The target is 4-oxalocrotonate tautomerase from Atopomonas hussainii.

Target sequence: MPLYNLACRTPLSATQRQSVATLITQAHCHVTTALPHYVNVVFSDNWALPAGIEVSILGGVRIGGTRTHAVVEKLKRALVAATAQGCGLTPAAVAISTVGMPAQWIIEGGEVMPEPGAEPGANHPQAQHQAQ

Starting minibinder sequence: FKEEFIKEIEKRLDEILEKYEEVIDEEEKKKIREVGEAIGKIKLSELQKALKKDPEKKEEYMERGVNFHTSMMEGLAEEIKKFKEAQ

Every structure here is a prediction, and each effect on binding is computed from it, not measured.

Q: A variant of the binder combines E28D, K52E and F68L. In the second helix, E28 rests on target W47 and K52 has no lasting contact; in the third, F68 packs against target L3, M101 and I106. Is it predicted to be the better binder?

A: No, it is predicted to be worse, so the starting design remains the parent. D28 still meets W47 and E52 stays clear, but L68 misses L3. Binder E46 also loses its hydrogen bond to target N40, and binder M72 leaves target L58. Looser packing may be responsible, though no edit is isolated.

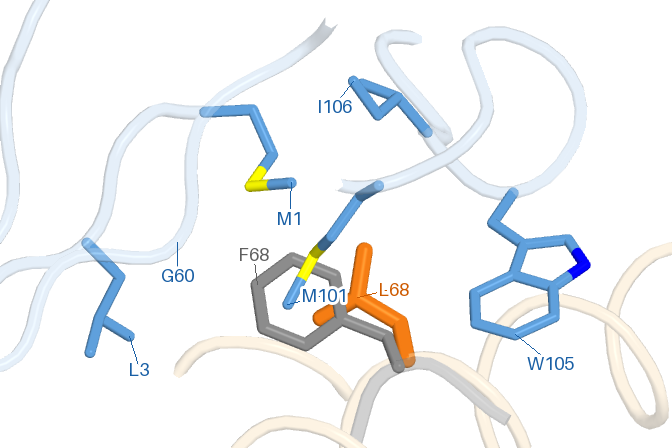
F68L near target L3, M101 and I106, with the old side chain gray, the new one orange and target residues blue. Only one of the repeated predictions is pictured each time, with dashes for its possible hydrogen bonds; some don't hold up in repeat predictions, and the text doesn't count them.

Q: Binder K52 is off the interface, while in the third helix L76 grazes target N5 and L58, and F83 lies against target L49, P50 and S56. Would K52Y, L76Y and F83V be a step backward?

A: Yes, predicted binding worsens sharply. Y52 finds no steady partner. Y76 hydrogen-bonds to N5 and packs on target W47 and L58, but V83 keeps only P50. Shrinking residue 83 may cost more than the tyrosine adds, or the tyrosine may itself fit poorly.

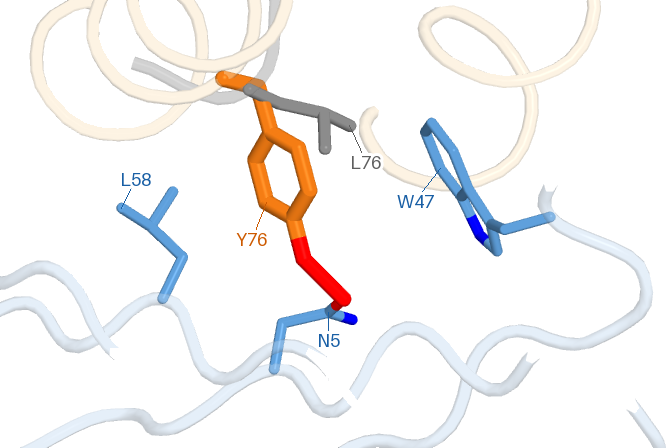
L76Y with target N5, W47 and L58.

Q: In the binder's second helix, K41 has no stable contact, and E46 touches target M1 and hydrogen-bonds to target N40. Is the K41R, E46F variant expected to bind worse?

A: No, about equally, and the parent stays. R41 remains unengaged, while F46 packs against target M1, Y38 and N40. Either the ring makes up for the hydrogen bond or that bond matters little.

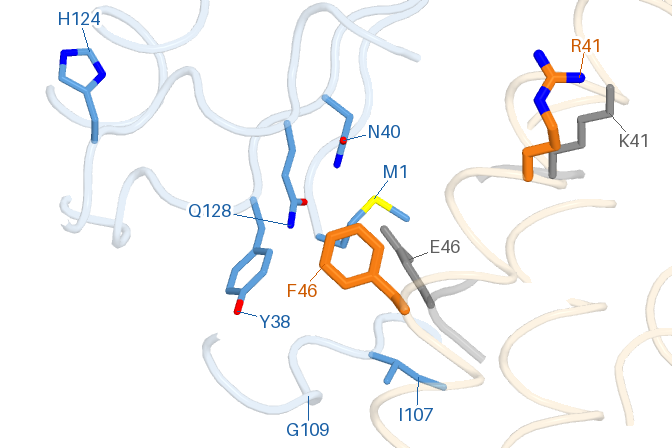
E46F and K41R, with target residues including M1, Y38 and N40.

Q: Binder K31, in the second helix, lies on target W47 and hydrogen-bonds to the backbone of target N46. Should I worry that K31V might wreck binding?

A: Yes, binding is predicted to worsen greatly. V31 still touches W47, but the hydrogen bond is gone and the binder shifts, bringing its L76 onto target L58. Lysine probably anchors the pose, with its long carbon chain on the ring and its amine at the backbone. Valine has neither the reach nor the amine.

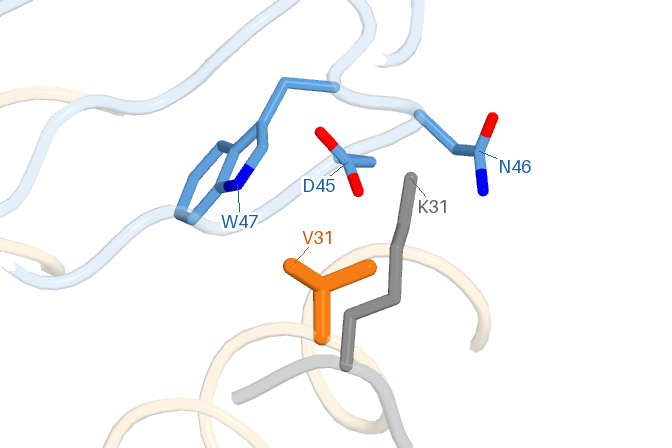
K31V beside target D45, N46 and W47.

Q: Binder F68 sits among target L3, M101 and I106. May I ask whether F68H is bad news for binding?

A: Yes, the prediction is bad news. H68 keeps M101 and I106 but trades L3 for target W105. Binder E46 leaves target M1 and N40 for E108, and binder A50 meets target G110. A polar ring likely suits this greasy patch less well.

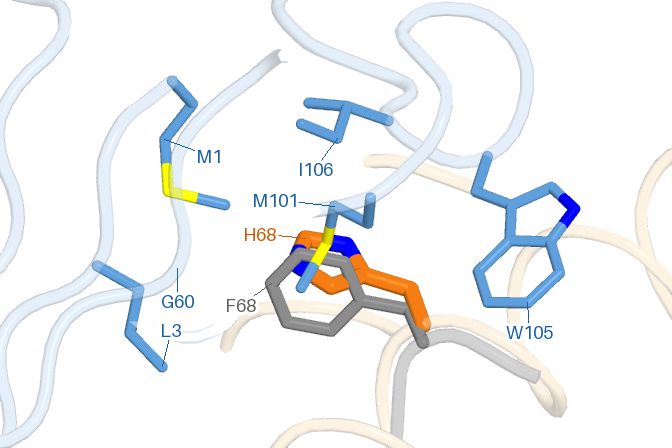
F68H among target L3, M101, W105 and I106.

Q: Now F68H comes with F83Y, altering the binder rings that meet target L3, M101 and I106, and target L49, P50 and S56, respectively. Is this variant predicted to be better?

A: No, it is predicted to be worse. Y83 preserves the packing and adds a hydrogen bond to S56. H68 again swaps L3 for target W105, and binder E46 and M72 lose target N40 and L58, respectively. Since F68H fares worse alone, the tyrosine may be harmless, but it brings no rescue.

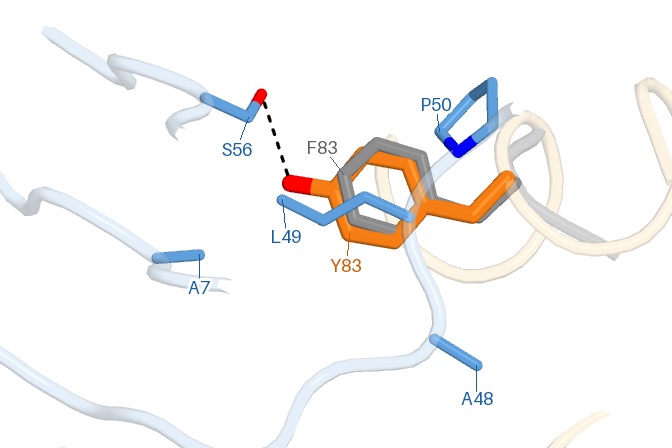
F83Y near target L49, P50 and S56.

Q: Binder I42, in the second helix, packs against target L3 and N40. Would I42V be a step backward?

A: No, in the model it is more like standing still, and it is not kept. V42 reaches the same residues, so isoleucine's extra carbon seems dispensable.

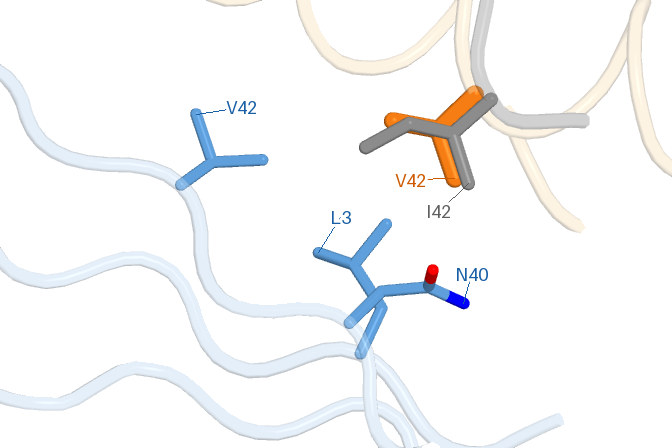
I42V with target L3, N40 and V42.

Q: Binder I32, in the second helix, only brushes target W47, and the terminal Q87 brushes target A48 and L49. Is the I32M, Q87N variant expected to bind worse?

A: No, it is predicted to bind better, and it becomes the parent. M32 still only brushes W47, and N87 has no consistent partner. The contacts do not explain the gain.

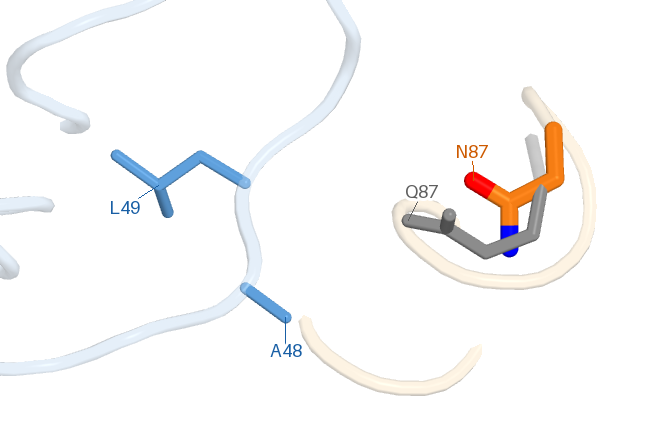
Q87N near target A48 and L49.

Q: In this parent's third helix, M72 covers target strand residues L58, G59 and M101. Should I fear for binding with M72Q?

A: Yes, binding is predicted to weaken. Q72 retains only M101. Glutamine is about as long as methionine, but its polar amide is probably a poor partner for this nonpolar surface.

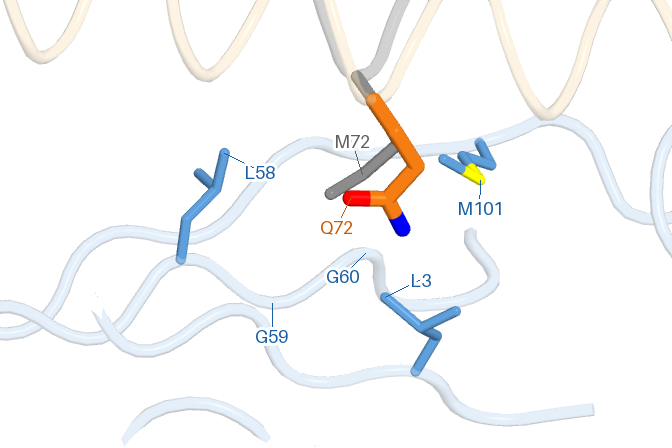
M72Q facing target L58, G59 and M101.

Q: Binder F68 touches target L3, M101 and I106, and binder M72 touches target L58, G59 and M101. Are F68H and M72E together bad news?

A: Yes, very bad news for predicted binding. H68 loses L3, E72 makes only glancing contact, and binder E46 loses its bond to target N40. Putting a polar ring and a charge on the same hydrophobic patch likely compounds the damage.

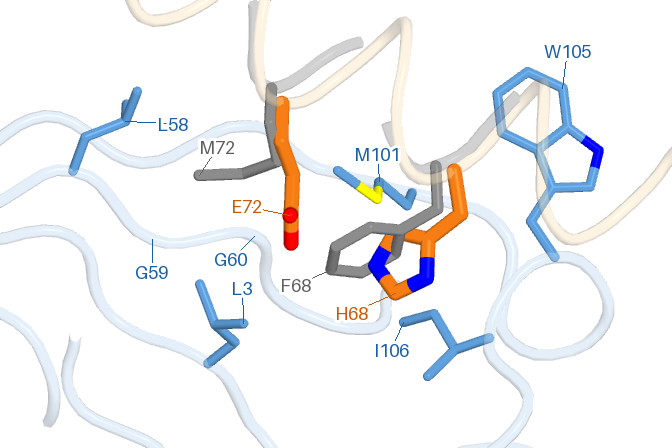
F68H and M72E near target L3, L58, M101 and I106.

Q: Binder I42 meets target L3 and N40, S71 in the third helix meets target M101, and F83 meets target L49, P50 and S56. Is the I42K, S71W, F83M variant predicted to be better?

A: No, it is predicted to be far worse. K42 exchanges L3 for target V42, M83 loses S56, and binder A86 leaves P50. W71 spreads over target V99, M101, P102 and W105, so added contact is no guarantee. The new charge, the bulk or the missing ring could each be at fault.

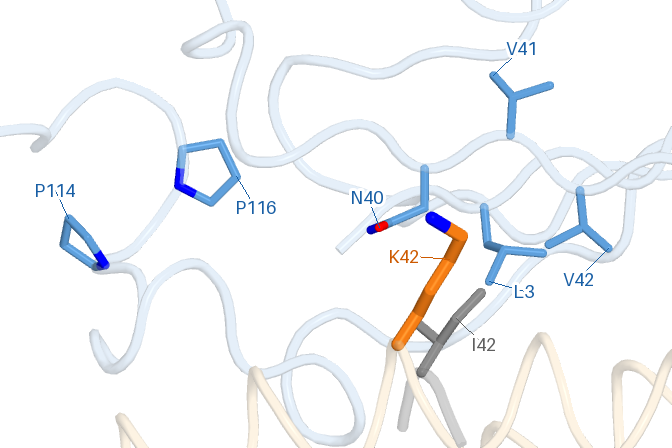
I42K with target L3, N40 and V42.

Q: Binder K53, in the second helix, skims target G109 and G110, and G75, in the third, skims target L58 and V99. Would K53I with G75A be a step backward?

A: No, predicted binding hardly moves, so the parent stays. I53 settles on G110 and A75 on L58 and V99. Binder L76 also reaches L58, and binder N87 bonds to the backbone of target L49. These additions apparently contribute little.

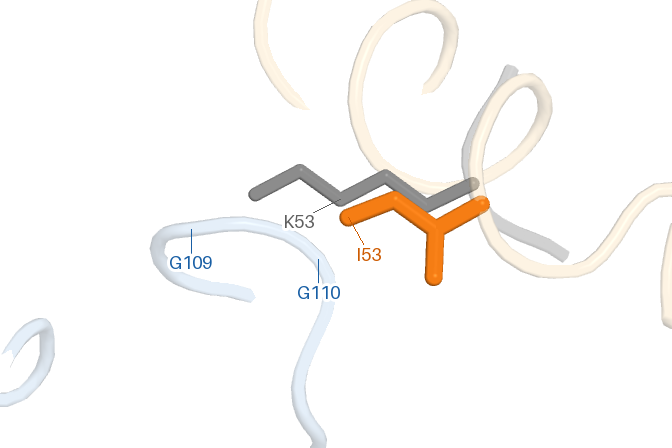
K53I beside target G109 and G110.

Q: Binder I42 lies on target L3 and N40, M72 on target L58, G59 and M101, and I80, in the third helix, on target W47. Is the I42V, M72F, I80V variant expected to bind worse?

A: No, about equally, and it is set aside. Both valines keep their partners, while F72 adds target L3, N5 and G60. Binder L76, F83 and N87 also gain contacts. Position 72 seems to have room for a ring, though trimming the isoleucines could mask a benefit.

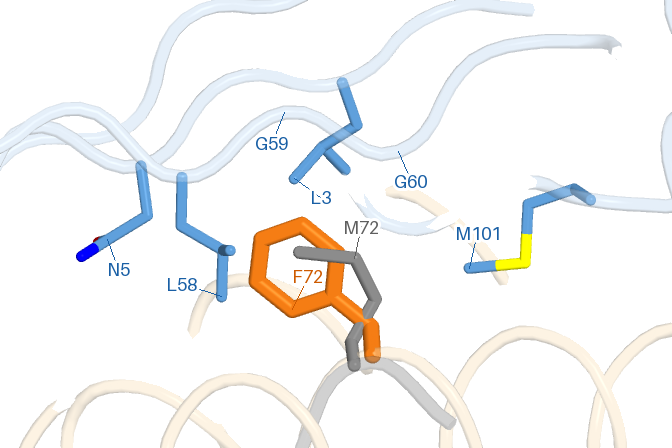
F72, from M72F, near target L3, N5, L58 and M101.

Q: Binder F1 has no regular contact, E46 touches target M1 and bonds to target N40, and E79, in the third helix, hydrogen-bonds to target S97. Should I worry about F1S, E46N and E79Q?

A: No, they are predicted to enhance binding, and this variant is the new parent. S1 stays clear and N46 merely grazes M1. Q79 hydrogen-bonds to target S56 and the I57 backbone and packs on target L58, while binder L76 gains target W47. Unlike a carboxylate, an amide can donate hydrogen bonds, which may suit this strand, but the edits share the credit.

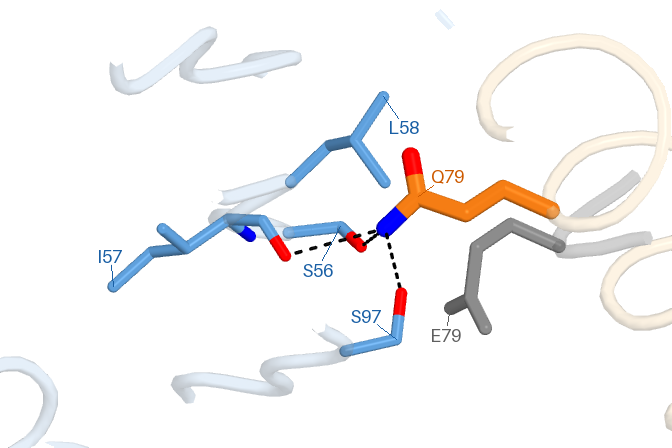
E79Q with target S56, I57, L58 and S97.

Q: Binder M72 now packs against target L58 and M101. May I ask whether M72L is bad news?

A: No, the prediction is neither good nor bad, and methionine stays. L72 holds both partners, and binder L76 joins it on L58. Position 72 appears to need nonpolar reach rather than methionine itself.

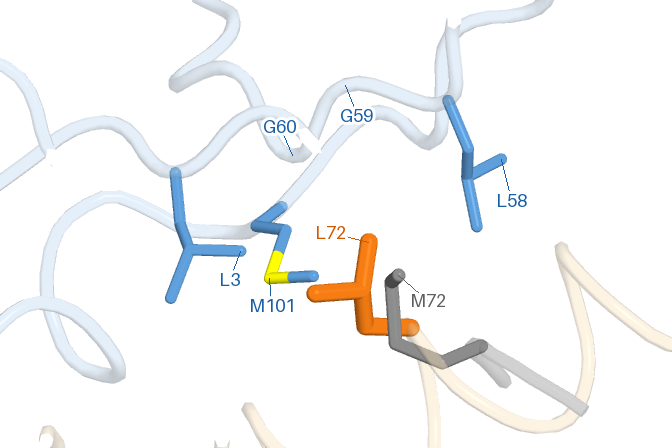
M72L facing target L58 and M101.

Q: With binder M72 on target L58 and M101, and F83 on target L49, P50 and S56, is the M72I, F83V variant predicted to be better?

A: No, it is predicted to be much worse. I72 keeps only M101, and V83 only P50. Both branch close to the backbone and probably fall short. Both variants containing F83V fare very poorly, which casts suspicion on it without isolating it.

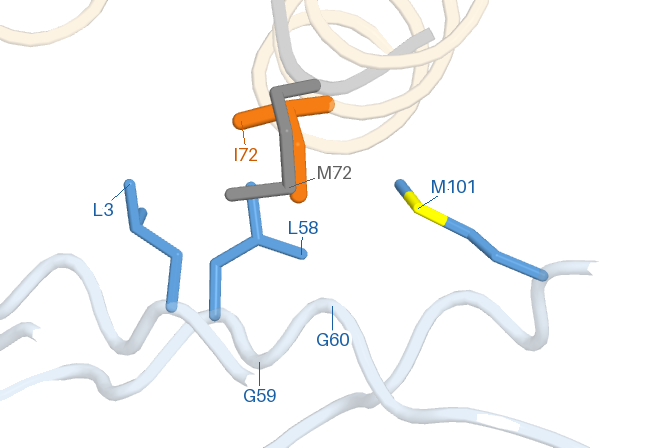
M72I near target L58 and M101.

Q: Binder E28 now grazes target W47, E63 in the third helix has no persistent contact, and F68 meets target L3 and M101. Would E28D, E63R and F68I be a step backward?

A: No, predicted binding stands still, and the parent is unchanged. D28 and R63 remain marginal. I68 leaves L3 and packs on target M101, W105 and I106, while binder M72 picks up L3. That handover may explain why a ring is not essential here.

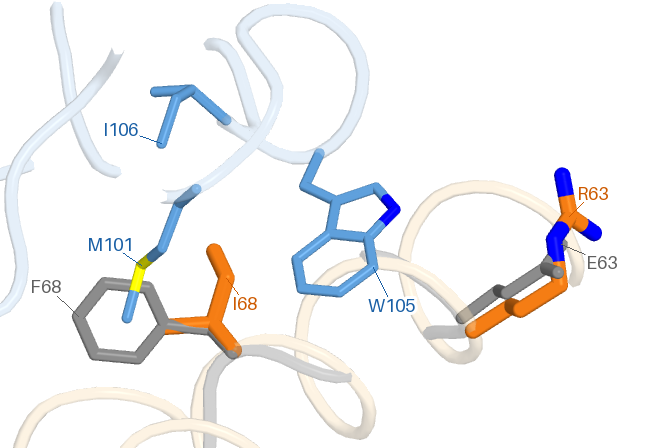
F68I and E63R, with the old binder laid onto the new pose, near target M101, W105 and I106.

Q: Binder F83 rests on target L49, P50 and S56. Is the F83W variant expected to bind worse?

A: No, it is predicted to bind better, and it is kept. W83 holds those partners and adds target A7 and W47, although binder L76 leaves W47. Binder R64 gains a salt bridge to target E108, and binder N87 bonds to the backbone of target A48. The larger ring probably fills this site more completely.

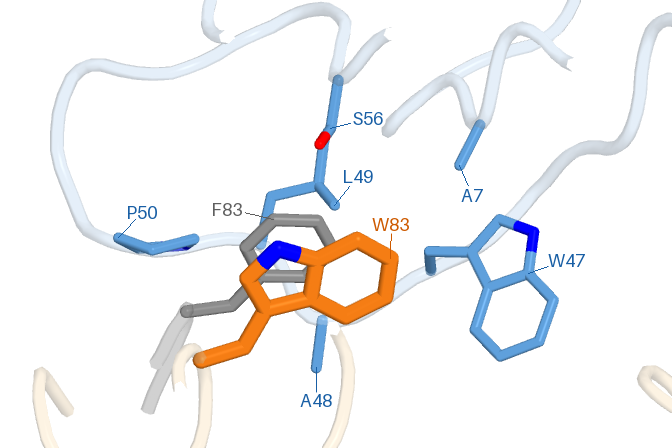
F83W among target A7, W47, L49, P50 and S56.

The best design carries F1S, I32M, E46N, E79Q, F83W and Q87N. It has a confidently modelled interface and is predicted to bind far better than the start.

Final sequence: SKEEFIKEIEKRLDEILEKYEEVIDEEEKKKMREVGEAIGKIKLSNLQKALKKDPEKKEEYMERGVNFHTSMMEGLAEQIKKWKEAN

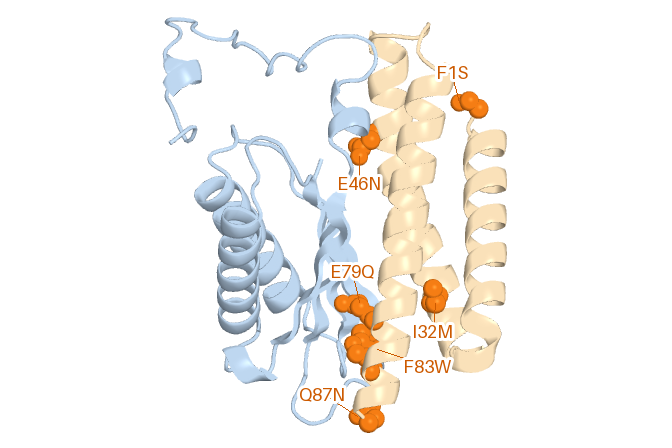
The final complex, with the target pale blue, the binder pale orange and the changed side chains as orange spheres.

For this target, the predictions favor a large aromatic residue at binder position 83, ideally tryptophan, against target A7, W47, L49 and P50. They favor lysine at binder 31, lying on target W47 and bonding to the N46 backbone. Binder 68 and 72 should stay hydrophobic over target L3, L58 and M101: phenylalanine or perhaps isoleucine at 68, and methionine, leucine or perhaps phenylalanine at 72. Isoleucine or valine serves at binder 42. Less certainly, glutamine at binder 79 suits target S56 and I57, and arginine at binder 64 pairs with target E108.

The predictions discourage valine at binder 31, polar or charged side chains at 68 and 72, and probably small residues at 83. Extra contacts alone often bring no computed gain.